The site on molybdenum cofactor biosynthesis protein MoaE, from a Nitrososphaerales archaeon, posed a problem of mixed chemistry. Its strands displayed tryptophans alongside acidic and basic side chains, so a nanobody had to cover aromatic surface while accommodating nearby charges. All structures and outcomes here were computed, with each effect inferred by comparing predicted complexes rather than measured.

The target sequence was: MIESGIYDKGRIKIASVISDLLSNLPKDAGALMLFIGVVREVGKGDKKVRKLEIESYDEHANSAIKKISDEIRNKYELSLARIYHFKGSFNVGEPLVLVIVVGKSRKQAYPALQEAIERYKKEPAMWKKEVYIDGSWAWIGD

The starting nanobody, numbered sequentially rather than by an antibody scheme, was: QVQLVESGGGLVQAEGSLRLSCLVSGDVSFFMHIGWYRQAPGKQREFVARIILFDNTEYADSVRGRFTISKDNSKKTLYLQMGSLQPEDTAVYYCRLFQGRTYWGQGTQVTVSS

Structure prediction before any mutation:
């Protein structure tokens, strides 16, 4: 299983990760939850997005993402927690992040997924730049 | 928590110079994507200058060539050296840091007289 972290666009095949996970689920797993964040066509100020660029301070971002997934796995007693965040240049509709939590039931998995999403958006050293159809751009915060 | 405190504002004559400082304190993990914005009376807050990843800099067109942004990582201090000041540079200047969310300072007044 590939470790949590930040990866260049295209290094992680999301379909392969999901396939491998389903082939190797623990027998006591009762809930598998996934979140995939994607680039939306409408950005800040209702401007039409042409692309999204994500930059990161890689050493910090990798460490923070691994720490988040490890802490959530322990806190909610999950059999698995993984966060794969992507960096680079993305077209509308392309995936930016994959979060995976596997627990005994939805009672553990729901709050675990919520916390993972809240923390990966704020704690790692990553920044998003929206580039609009009209040629303008903006750094966004989330 | 993160705190930003601006200083160095004041009254200066046109064509004069002024240097602003922004002291950053608290739970700061990295010192990048930090910059300056300003707000003149009756106008919206506007971007002035920022430092992003790898110490690259960005400037608003209205200040390019006149203002210089810099930082001192050891002092956790951001600077704005303002030269060739004009009355239209009169504004409250704000320090901004983006670290998971946006943090603002309280601002420092710059007034440029003719």
């Amino acid at each position: 299983m590939i470790e949590s972290g930040i990866y260049d666009k295209g290094r992680i095949k999301i379909a392969s990760v999901i396939s491998d996970l389903l082939s190797n689920l623990p027998k006591d797993a009762g809930a598998l939850m996934l979140f995939i964040g994607v680039v939306r066509e409408v950005g800040k100020g209702d401007k039409k997005v042409r692309k999204l660029e994500i930059e990161s301070y890689d050493e910090h971002a990798n460490s923070a993402i691994k720490k988040i997934s490890d802490e959530i796995r322990n806190k909610y007693e999950l059999s698995l927690a993984r966060i794969y965040h992507f960096k680079g240049s993305f077209n509308v509709g392309e995936p930016l992040v994959l979060v995976i939590v596997v627990g005994k039931s939805r009672k553990q998995a729901y709050p675990a997924l919520q916390e993972a999403i809240e923390r990966y958006k704020k704690e790692p050293a990553m920044w998003k730049k929206e580039v609009y159809i009209d040629g303008s751009w903006a750094w966004i915060g989330d | 928590q993160v705190q930003l405190v601006e200083s160095g504002g004041g009254l200066v004559q046109a064509e004069g110079s002024l240097r602003l400082s922004c002291l950053v304190s608290g739970d700061v993990s990295f010192f990048m994507h930090i910059g300056w914005y300003r707000q003149a009376p009756g106008k919206q807050r506007e971007f002035v200058a920022r430092i992003i990843l790898f110490d690259n800099t960005e400037y608003a067109d209205s200040v390019r060539g006149r203002f210089t942004i810099s930082k001192d990582n050891s002092k956790k201090t951001l600077y704005l050296q303002m030269g060739s000041l004009q009355p239209e540079d009169t504004a409250v200047y704000y320090c901004r840091l983006f670290q998971g969310r946006t943090y603002w300072g309280q601002g420092t007044q710059v007034t440029v007289s003719s």

The first candidate combined F30→Y in CDR1 with F98→L and G100→Y in CDR3. Its predicted affinity increased over the start. Y30 kept the contacts with target H60, A125 and W127 and added Y57. L98 preserved a backbone hydrogen bond to target W127, while Y100 lay against target K122 and bonded backbone to backbone with D142. The wider coverage may have helped, though no swap could be credited alone. All three entered the baseline, the best design so far.

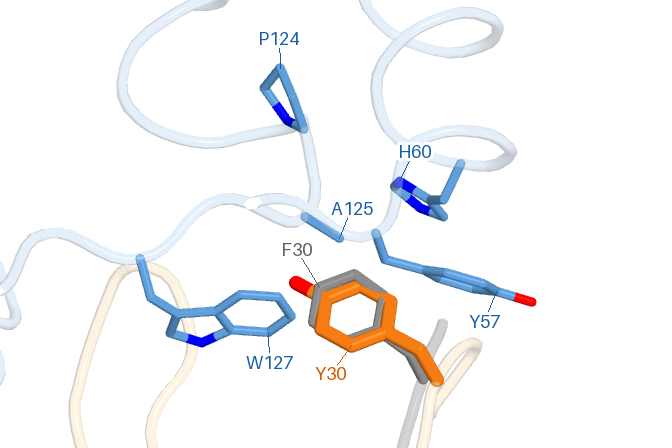
F30→Y near target Y57, H60, A125 and W127, with the old side chain gray, the new one orange and target residues blue. The close-ups each come from a single predicted structure, whose polar contacts are dashed; the discussion ignores those that don't recur across predictions.

Introduced into this baseline, H33→R in CDR1 and L53→R in CDR2 severely compromised predicted affinity. H33 had hydrogen-bonded to target E55 and touched W127 and W139, while L53 had covered target E55, S56 and Y57. Arginine might seem suited to a nearby glutamate, but no reliable complex emerged, perhaps because two long cations could not fit there. Both were discarded.

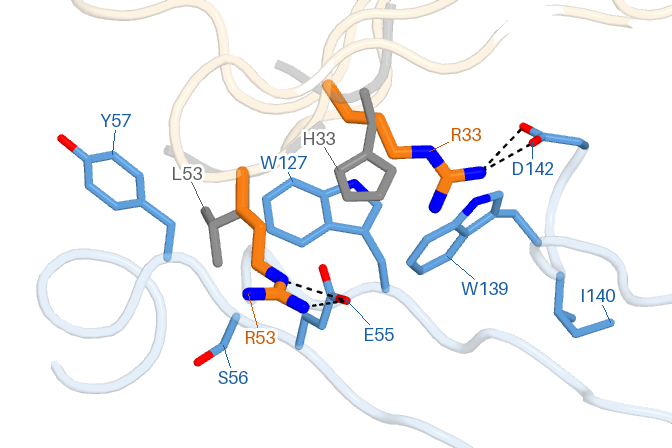
H33→R and L53→R with target E55, Y57, W127 and W139.

As a result of L53→G and the CDR3 swap R96→K, computed affinity decreased. K96 formed a salt bridge with target D142, but glycine kept none of the leucine's steady contacts. Binder H33 also lost its bond to target E55, and binder R50 and E58 lost interactions with target W139, suggesting that the leucine had braced its neighbors. The baseline stood.

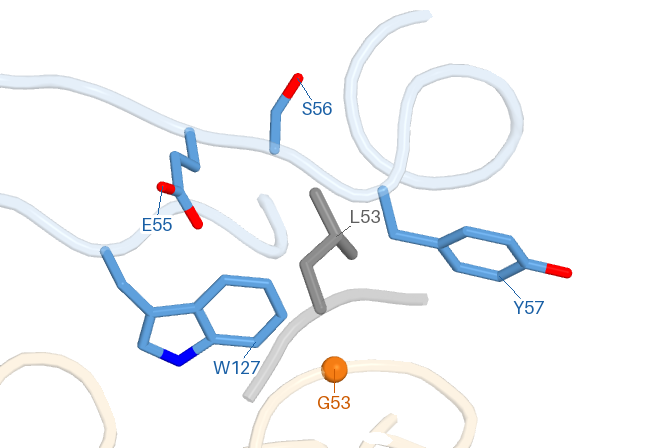
L53→G beside target E55, S56, Y57 and W127.

Predicted affinity following Y30→F and L53→T fell below the baseline. F30 exchanged target Y57 for E123 and P124, and T53 only grazed Y57. The same interactions of binder H33, R50 and E58 disappeared as with glycine, which pointed to the shorter side chain at 53 as a shared cause. Neither swap was kept.

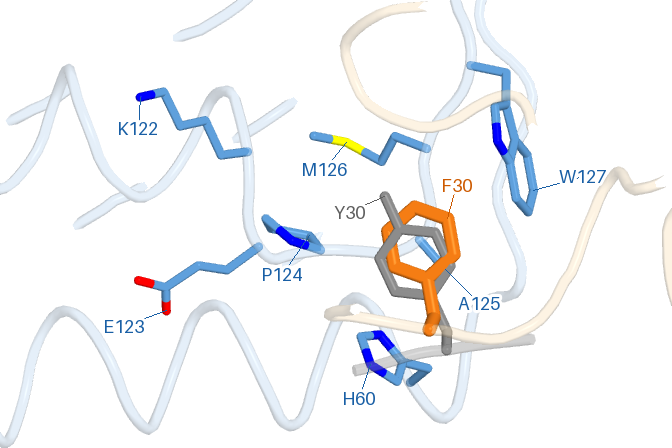
Y30→F near target H60, E123, P124 and W127, with the old binder laid onto the new pose.

The pairing of S29→L in CDR1 with L98→P weakened modelled binding. Position 29 remained marginal, just brushing target H60. P98 lost the backbone hydrogen bond to target W127, plausibly because proline has no amide hydrogen and constrains the chain, and binder Y100 came away from target K122. The pair was dropped.

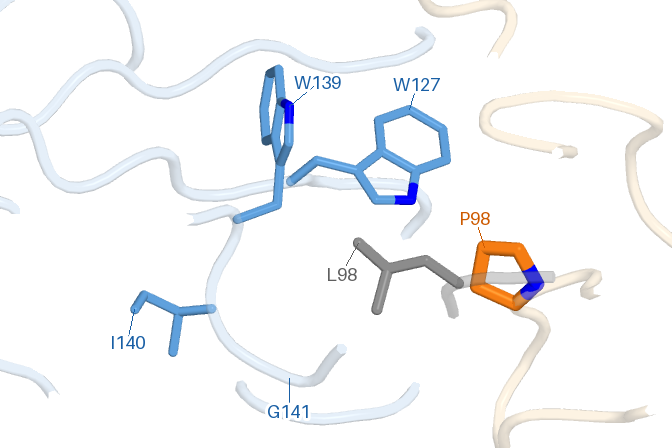
L98→P beside target W127, W139, I140 and G141.

With I52→Y and E58→D in CDR2, together with L98→K, predicted affinity dropped sharply. I52 had rested on target W139, and E58 had hydrogen-bonded to that residue while forming a salt bridge with target K129. A bulkier ring, a shorter acid or a new charge near target W127 could each have interfered, but the model found no dependable pose to distinguish them. The baseline remained.

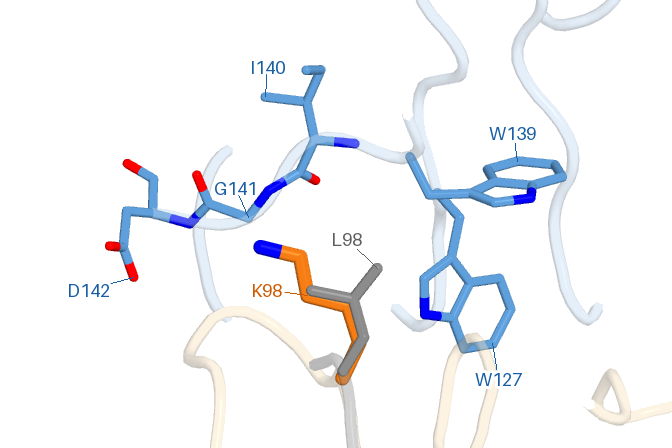
L98→K near target W127, W139 and I140, with the variant laid onto the earlier design's pose.

Against that baseline, M32→I in CDR1 and R50→M in CDR2 raised the expected affinity. I32 retained target W127 but released Y57, and M50 lay on target W139 as the arginine had. Framework F47 now met target W137, and binder R96 bonded to the backbone of target W139. A neutral, flexible methionine may have suited the tryptophan surface better than a cation close to target K129, although the swaps were not separated. Both were carried forward.

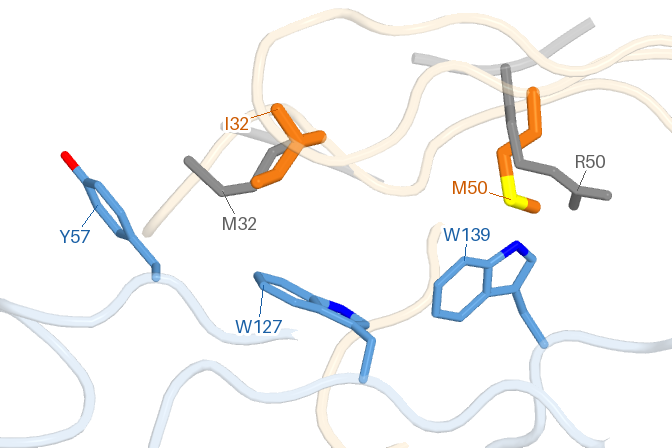
M32→I and R50→M with target Y57, W127 and W139.

Introducing L53→R and Y100→D into the new baseline greatly impaired predicted binding. R53 kept the backbone bond to target E55 and gained a bond to the backbone of S56, but left Y57. D100 gave up the tyrosine's contacts with target K121 and D142 and scarcely reached K122, while binder L98 slipped off target W139 and I140. The added polar bond apparently could not offset these changes, and the candidate was rejected.

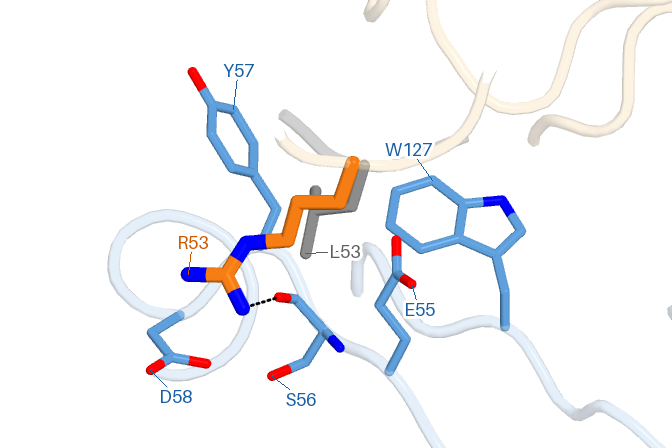
L53→R beside target E55, S56, Y57 and W127.

As a result of H33→M and M50→I, computed affinity fell steeply, and the binder could not be placed with confidence. Both original residues had touched target W139. Methionine could not reproduce the histidine's hydrogen bond to target E55, and branched isoleucine may have fitted the tryptophan less well. Neither was retained.

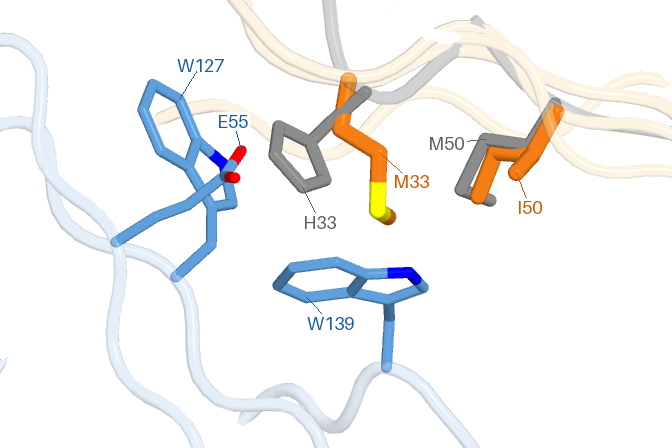
H33→M and M50→I near target E55, W127 and W139, with the variant laid onto the earlier design's pose.

Modelled affinity after E58→W and Y100→E was far below the baseline, and the pose was unresolved. Tryptophan removed the charge that had paired with target K129, and glutamate put an acid where the tyrosine had touched target D142 as well as K121 and K122. Either could have been costly, and both were set aside.

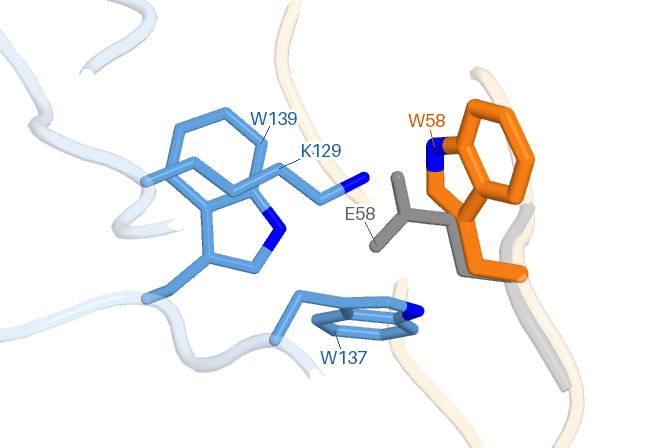
E58→W near target K129, W137 and W139, with the variant laid onto the earlier design's pose.

A candidate carrying I52→D, L53→N and L98→I had much poorer predicted affinity and no trustworthy pose. The CDR2 swaps put polar groups where hydrocarbon had covered target W139 and Y57, a likely penalty. The subtler change at 98, beside target W127, could not be judged separately. The baseline was unchanged.

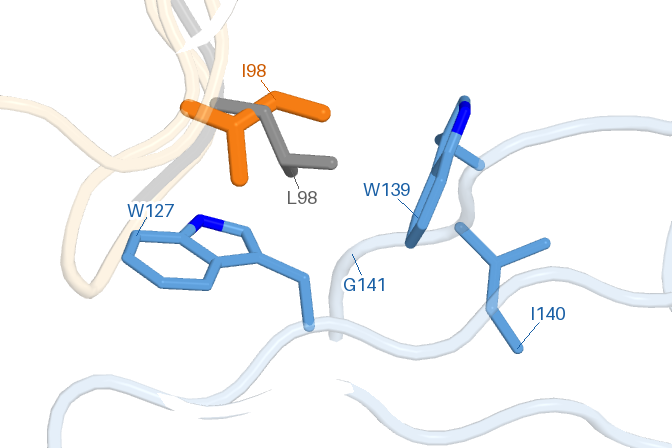
L98→I near target W127, W139 and I140, with the variant laid onto the earlier design's pose.

Following L98→D and Y100→G, expected affinity increased. D98 shed the leucine's nonpolar contacts with target W127, W139 and I140 but kept the backbone bond to W127, and G100 only skimmed target K121 and K122. Elsewhere, binder H33, L53 and E58 gained contact with target E55, S56 and W139, respectively. Local contacts did not explain the gain, though a less bulky CDR3 may have let the other loops settle closer. This became the baseline.

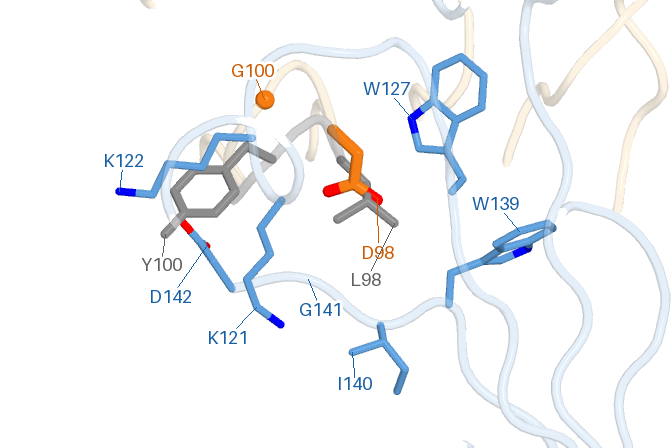
L98→D and Y100→G with target K121, K122, W127, W139 and D142.

Together, I32→V, H33→N and the CDR3 swap R101→N sharply reduced predicted affinity, leaving no credible complex. R101 had made little contact with target D142, whereas I32 and H33 had both touched target W127. Asparagine can form hydrogen bonds but lacks the histidine's ring, so lost tryptophan coverage was a plausible cause. None was adopted.

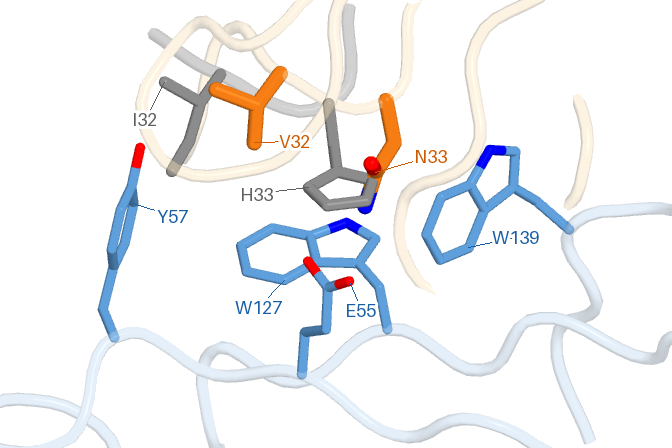
H33→N and I32→V with target E55, Y57, W127 and W139.

With Y30→E and R96→L, computed affinity declined heavily and the binding geometry became uncertain. Glutamate replaced a ring that had spanned target Y57, H60, A125 and W127, and leucine could not supply the arginine's hydrogen bond to the backbone of target W139. The two losses could not be disentangled, and the baseline held.

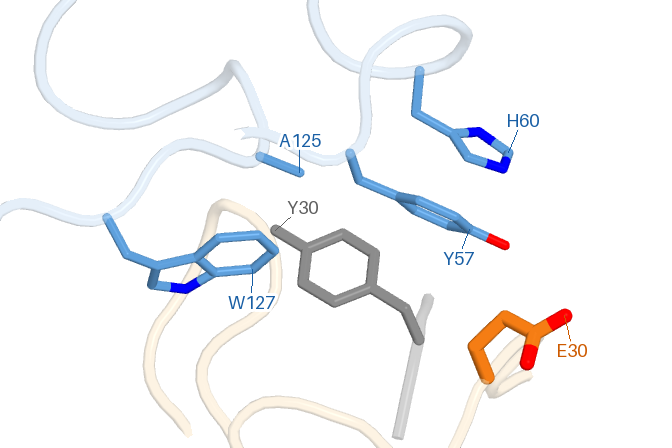
Y30→E beside target Y57, H60, A125 and W127.

Predicted affinity after H33→N and R101→E was far lower than the baseline's, again without a reliable pose. With binder I32 intact, suspicion fell more strongly on losing the histidine between target E55, W127 and W139. However, position 101 had also changed again, this time placing an acid near target D142. Both swaps were discarded.

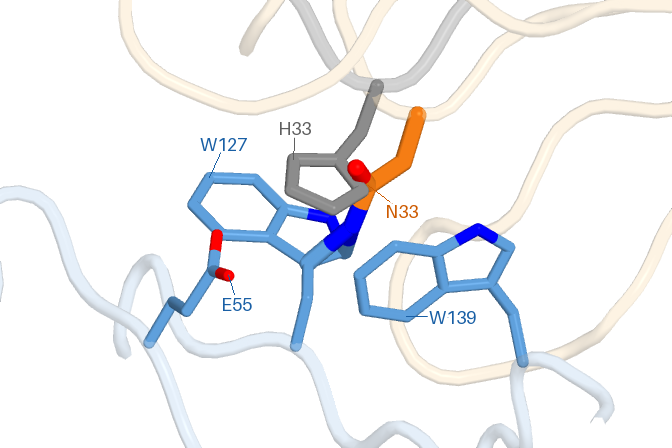
H33→N with target E55, W127 and W139.

The best design was therefore the baseline established by L98→D and Y100→G. It differed from the start by F30→Y, M32→I, R50→M and F98→D, and was predicted to bind far better, with a confidently modelled interface.

Its sequence was: QVQLVESGGGLVQAEGSLRLSCLVSGDVSYFIHIGWYRQAPGKQREFVAMIILFDNTEYADSVRGRFTISKDNSKKTLYLQMGSLQPEDTAVYYCRLDQGRTYWGQGTQVTVSS

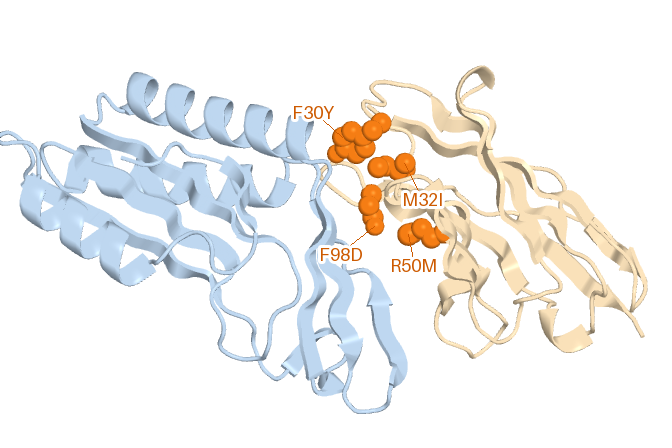
The final complex, with the target pale blue, the binder pale orange and side chains differing from the start as orange spheres.

The predictions favored a binder that covered target W127 and W139 and placed polar partners around them. On the binder, this meant tyrosine at 30, nonpolar side chains at 32, 50 and 52, and phenylalanine at 47 against target W137. Histidine at 33 joined both central tryptophans to target E55, leucine at 53 covered target E55 through Y57, and glutamate at 58 paired with target K129. CDR3 contributed mainly hydrogen bonds, from R96 to target W139, from the backbone at 98 to target W127 and from T102 to target D142, with no need for bulk at 98 or 100.

Every candidate that replaced binder H33, L53 or E58 fared worse in the predictions, as did those with proline at 98 or an acid at 30 or 100. These were the changes to avoid, with the caveat that each had been tried only alongside other swaps.